Designing a minibinder for a Nocardioides PsbP domain protein

The starting design is a 69-residue helical minibinder against the PsbP C-terminal domain-containing protein from Nocardioides sp. Root190. Its first helix lies along target loops, its second covers a partly hydrophobic surface, and its third reaches a pair of arginines.

Target: MLRTNVQAIEAAVHRPMSPLFQTSATAHAADMTSAENPVDQPLLPTHDLTVVVPRQWVTRRAPERGIAVTARARTVPASGFPPGLVLQTAPRADDPVETLRSQLTDLEVEDSDAFDLEGRPVTYLRFSHRVGVSDVMCEQWRWVVDGAAVTLTASMARDDYADYCDVFEEVAASVEFRPVRRAA

Starting binder: MTEEERFNRAFYRALYRVVKGDPTGLLQFLAFRYGAPLNMDGAEAVAWAREELPEMPQPLLDILAQKRR

Predicted complex (target, then binder):
């Protein structure tokens, strides 16, 4: 049982190579694996949703609740905060930042962007909040597909961001929406 | 005891130490990790957690029960 997930990425980060090499070495999480095809109740009417997550992470699915996958590391970092992610459908919002702000009194948005990720428009937020003693950083990628919002949300302690950001970026880049025919 | 049970115990112990009695922070963790609604009071949040995370230990449920809307 190699420390295949985050530990492998940390090791790769300590071997200085070109940025491209380091990205590939960080993505060297060859310990990544596909989440299975959507279950018999698809999350979207016209697309199958797939994602690649670290193989050694603990995963669960709840498609009846709009959750494609949750995944969390098997080890708890020295920060004490267990890192993880959820990929899910969500209510569509005209202004996701304002929606989060209206729900949370102490939300701090640290970065906001919109770009094409693997050929699809995505909006990205990096925000932080406090969970007890932990300064928690979250990253959220948001797609709108077939009129529905789909989010990937990663959470980790701020002190662990450098150790996990490349893994979460690779997970986000792996999200695919493949058109399918449904019975009419 | 299975490896998954040991893993869950370590996970929830770490979460309990981090949460430090903060029900709002705990609910936000559940929202951003497991999709919990943010606008719940403690009774609603405990009911949600019992249904969606049945392995959650009672000490965390006791913290969550203190959430004010």
């Amino acid at each position: 049982m190699l420390r295949t997930n985050v530990q492998a990425i940390e090791a790769a980060v300590h071997r200085p190579m070109s940025p491209l090499f380091q990205t590939s070495a960080t993505a060297h999480a060859a310990d990544m694996t596909s989440a299975e095809n959507p279950v018999d109740q698809p999350l979207l009417p016209t697309h199958d949703l797939t994602v690649v997550v670290p193989r050694q992470w603990v995963t669960r699915r709840a498609p009846e609740r709009g959750i494609a996958v949750t995944a969390r590391a098997r080890t708890v970092p020295a920060s004490g905060f267990p890192p993880g992610l959820v990929l899910q459908t969500a209510p569509r919002a005209d202004d996701p930042v304002e929606t989060l702000r209206s729900q949370l009194t102490d939300l701090e948005v640290e970065d906001s962007d919109a770009f094409d990720l693997e050929g699809r428009p995505v909006t990205y937020l990096r925000f932080s909040h406090r969970v007890g003693v932990s300064d928690v950083m979250c990253e959220q990628w948001r797609w709108v597909v077939d009129g529905a919002a789909v989010t990937l949300t990663a959470s980790m302690a701020r002190d662990d961001y450098a150790d996990y950001c490349d893994v979460f970026e690779e997970v986000a880049a792996s999200v695919e929406f493949r058109p399918v025919r449904r019975a009419a | 005891m299975t490896e998954e049970e040991r893993f869950n115990r370590a996970f929830y112990r770490a979460l309990y130490r981090v949460v430090k009695g903060d029900p709002t922070g705990l609910l936000q963790f559940l929202a951003f990790r497991y999709g919990a609604p943010l606008n719940m009071d403690g009774a609603e949040a405990v009911a949600w957690a019992r249904e969606e995370l049945p392995e959650m230990p009672q000490p965390l449920l006791d913290i969550l029960a203190q959430k004010r809307r």

All structures and binding changes here are computed, not measured.

The first candidate, N8→Q/F32→M, is expected to enhance affinity and becomes the current lead. In helix 1, position 8 loses its hydrogen bond to target R72. In helix 2, methionine keeps the ring's packing against target L104 and F127, with less contact at L100 and H129. A flexible chain may fit better, but neither substitution is tested alone.

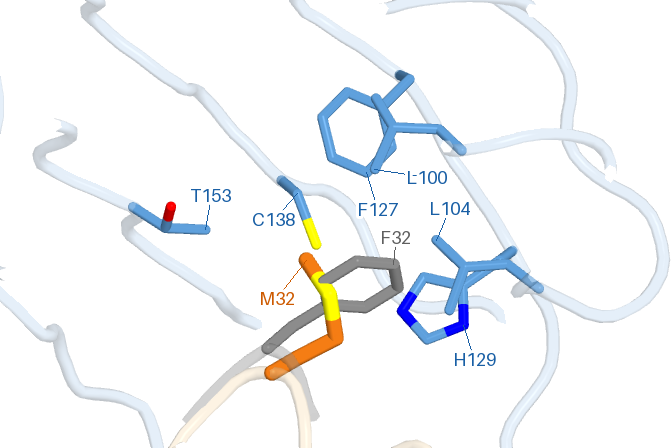
F32→M near target L104 and F127, with the old side chain gray, the new one orange and target residues blue. The close-ups each come from a single predicted structure, whose polar contacts are dashed; a bond that most other predictions lack is treated as absent in the text.

F29→L/L53→K is predicted to reduce affinity sharply. The binder sits differently, and position 29 leaves target F81 and V131 to graze I9. The new loop lysine lies near target R15, so both lost aromatic packing and charge repulsion may contribute.

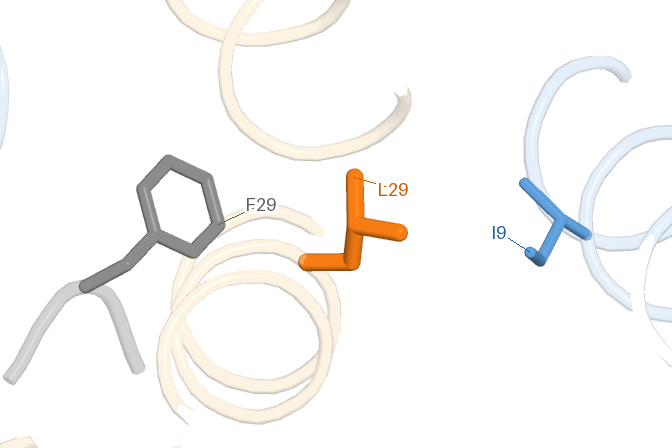
F29→L near target I9, with the old binder overlaid on the new pose.

With K20→Y/M32→T, expected affinity falls. Loop position 20 lets go of target V133, while threonine only brushes L104 and loses F127. It is probably too short and polar to replace methionine there.

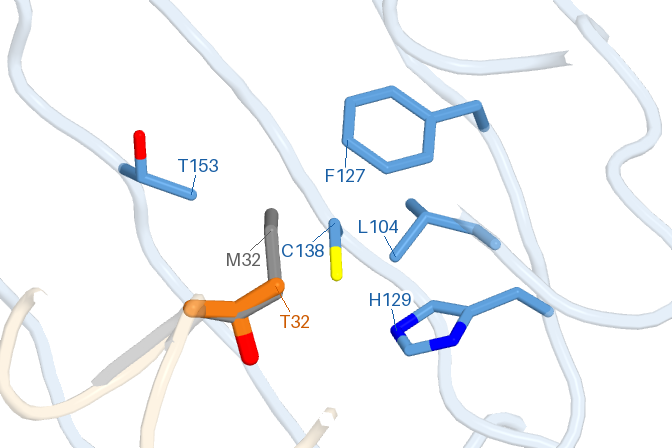
M32→T beside target L104, F127 and H129.

V18→K/K20→D is expected to enhance affinity, and both substitutions carry forward. Like valine, the helix 1 lysine rests against target F81 and V131, but it also reaches V136 and trades a backbone hydrogen bond with V133 for bonds to S134 and the D135 backbone. Aspartate keeps the contact with target V133. Lysine's greasy stem and polar tip plausibly suit this loop.

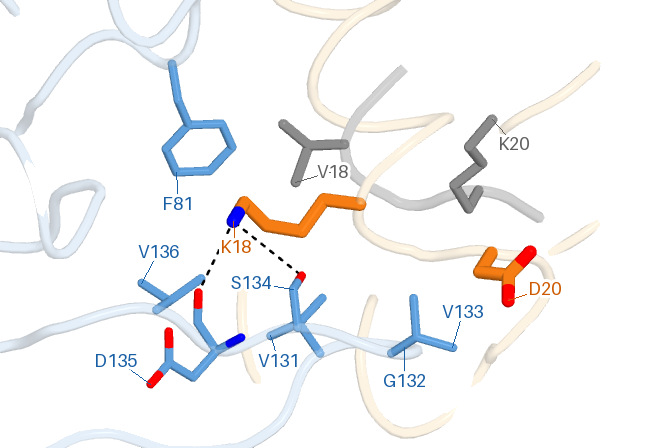
V18→K/K20→D against target F81 and V131 through V136.

For D22→T/W48→Q, the prediction is a large reduction in affinity. Binder D22 had hydrogen-bonded to the backbone of target G132, while W48 in helix 3 only skimmed target R65. The candidate cannot be placed reliably, leaving the cause unclear.

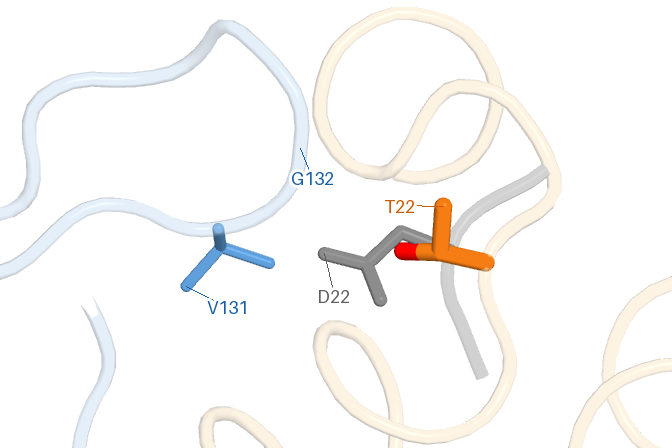
D22→T beside target V131 and G132.

E4→Q/E52→Q is also expected to reduce affinity greatly. Binder position 4 loses its salt bridge to target R72. Position 52, in helix 3, loses those to target R60 and R65, though its backbone bond and packing survive. Removing both acids from this arginine-rich face may be the problem.

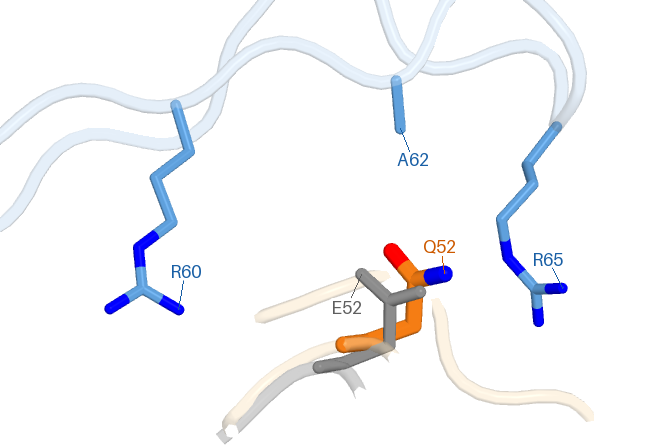
E52→Q near target R60 and R65.

Q28→R/R33→I brings a steep drop in predicted affinity. The binder shifts, and these helix 2 positions lose their hydrogen bonds: 28 to target Q103 and T105, and 33 to target P82 and S155. Isoleucine gains a backbone bond to target R72, but its side chain cannot replace arginine's polar contacts.

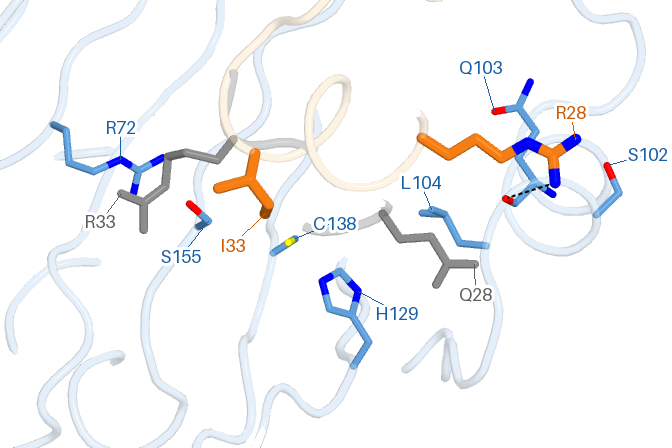
Q28→R/R33→I among target R72, Q103, L104 and S155.

A10→F/L15→R is expected to reduce affinity severely. In helix 1, A10 lay lightly against target V76 and G80, and L15 rested on target F81. No dependable pose emerges, so crowding and a misplaced charge are only possible explanations.

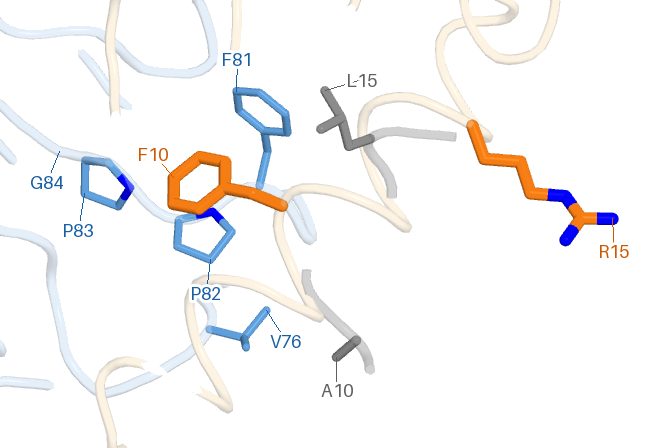
A10→F/L15→R overlaid on the earlier pose, near target V76, F81 and P82.

Modelled affinity is much lower with F11→I/M32→Q. In the current lead, F11 covers target F81 and P82, and M32 nestles among target L104, F127, H129 and C138. The new arrangement is uncertain, but a smaller side chain and an amide may serve these patches poorly.

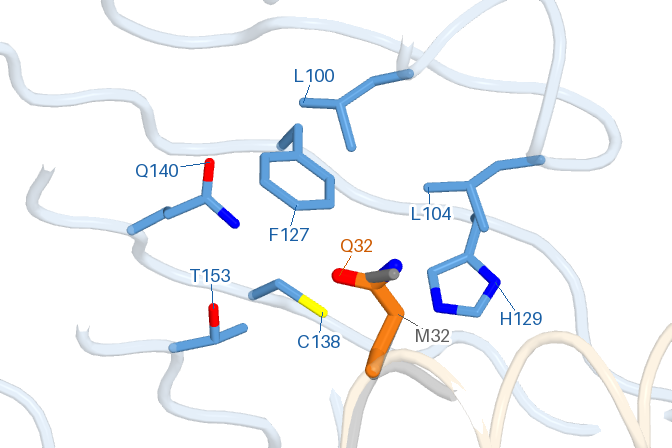
M32→Q among target L104, F127, H129 and C138.

F11→I/Q28→K is likewise predicted to reduce affinity heavily. It removes the ring over target P82 and the amide that bonded to Q103 and T105, again leaving no trustworthy pose. The shared F11→I is a suspect, although it never appears alone.

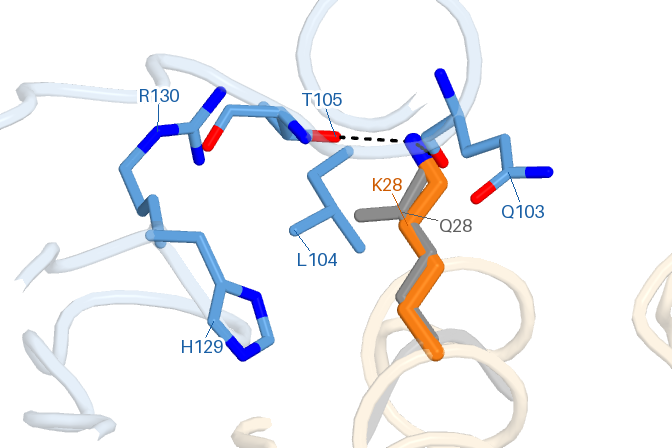
Q28→K beside target Q103, L104 and T105.

F7→D/L53→F is expected to enhance affinity and joins the current lead. In helix 1, position 7 exchanges broad packing on target R72, R74, T75, V76 and P82 for packing and a salt bridge at R74. Phenylalanine 53 lies against target R60, which leucine hardly reached. Acids and aromatic rings both pair well with arginine, so either could help, even as binder E4 loses its bridge to target R72.

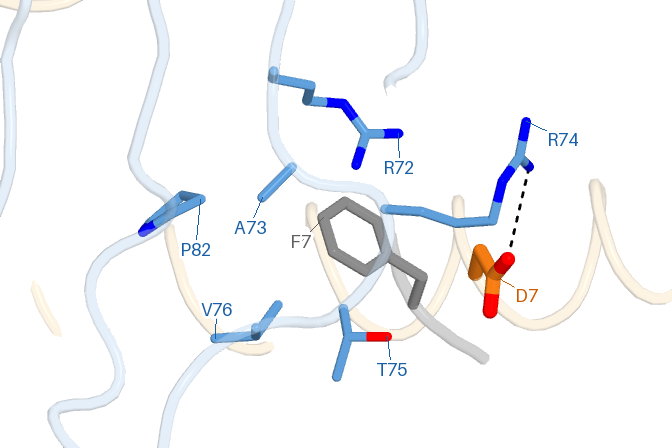
F7→D near target R72, R74 and V76.

R33→V/L38→M reduces predicted affinity substantially. Valine still touches target G84 but drops the hydrogen bonds to S155 and the P82 backbone. The loop methionine adds target L104 to its Q103 contact, apparently too little to compensate.

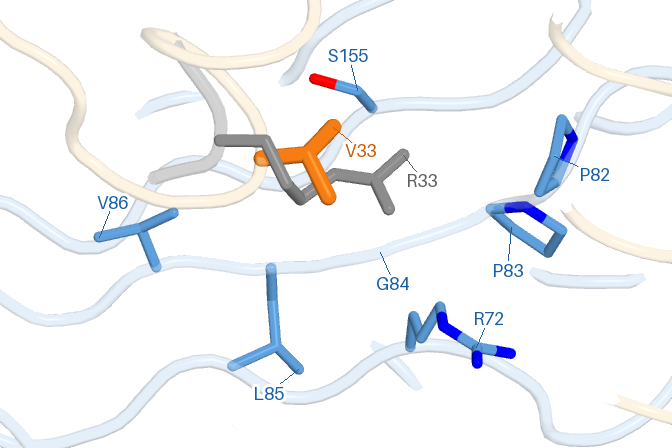
R33→V beside target P82, G84 and S155.

K18→R/L38→V leaves expected affinity about the same, so the current lead stands. Arginine keeps the bonds lysine now makes to the target backbone at S79 and V133, adding contacts with F81 and S134. Valine, like leucine, touches target Q103. The extra contacts bring no evident benefit.

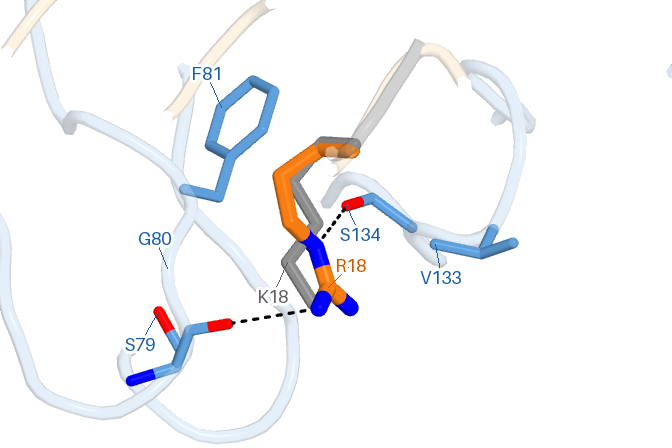
K18→R near target S79, F81, V133 and S134.

A large reduction in affinity is predicted for E4→P/D22→Y. Position 4 gives up only a faint contact with target R74. Tyrosine stays against target G132 but loses aspartate's hydrogen bond to its backbone. That bond may matter, or proline may disturb helix 1.

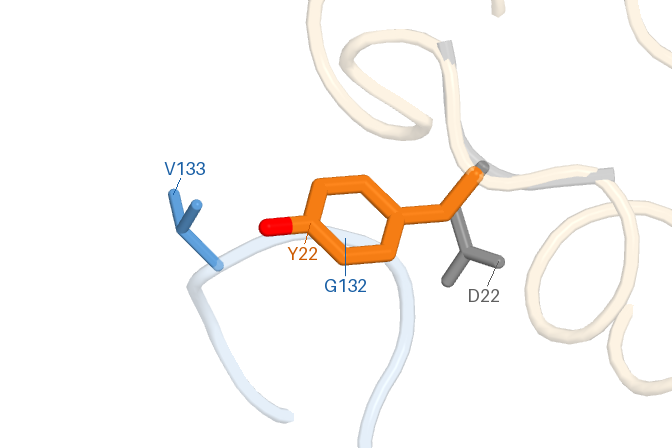
D22→Y beside target G132 and V133.

L38→I/E52→I is expected to leave affinity essentially unchanged and is not kept. Position 38 still meets target Q103. Position 52 retains its backbone bond to target R60 and its packing on R65 while losing both salt bridges, suggesting that its charge is dispensable in this background.

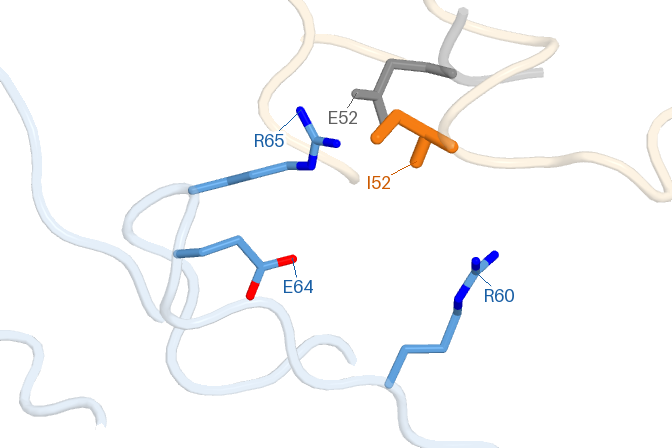
E52→I near target R60, E64 and R65.

The best design overall carries F7→D/N8→Q/V18→K/K20→D/F32→M/L53→F. Together these substitutions are expected to enhance affinity greatly over the start, and the interface is predicted with confidence.

Final binder: MTEEERDQRAFYRALYRKVDGDPTGLLQFLAMRYGAPLNMDGAEAVAWAREEFPEMPQPLLDILAQKRR

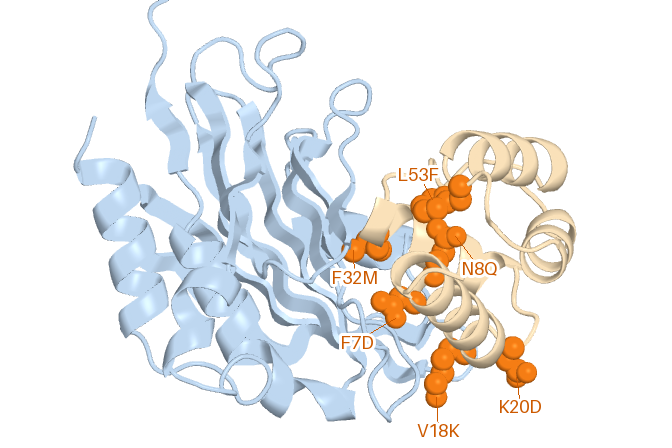
The final complex, with the target pale blue, the binder pale orange and substituted side chains as orange spheres.

Because the substitutions came in pairs, preferences at single positions are inferences. The predictions favor a hydrophobic center: aromatic rings at binder 11 and 29 against target P82, F81 and V131, and a long nonpolar chain such as methionine at 32 against target L104 and F127. Around it they favor hydrogen bonding, with binder D22 reaching target G132, binder Q28 reaching target Q103 and T105, binder R33 reaching target P82 and S155, and lysine or arginine at binder 18.

Near the target's arginines, the predictions favor an acid at binder 7 together with an aromatic at 53. Binder 38 appears to accept leucine, valine or isoleucine, and 52 can do without its charge once D7 and F53 are present. They disfavor shrinking the central hydrophobic residues or making them polar, replacing binder D22, Q28 or R33, adding bulk and charge at 10 and 15, and neutralizing both acids at 4 and 52 at once.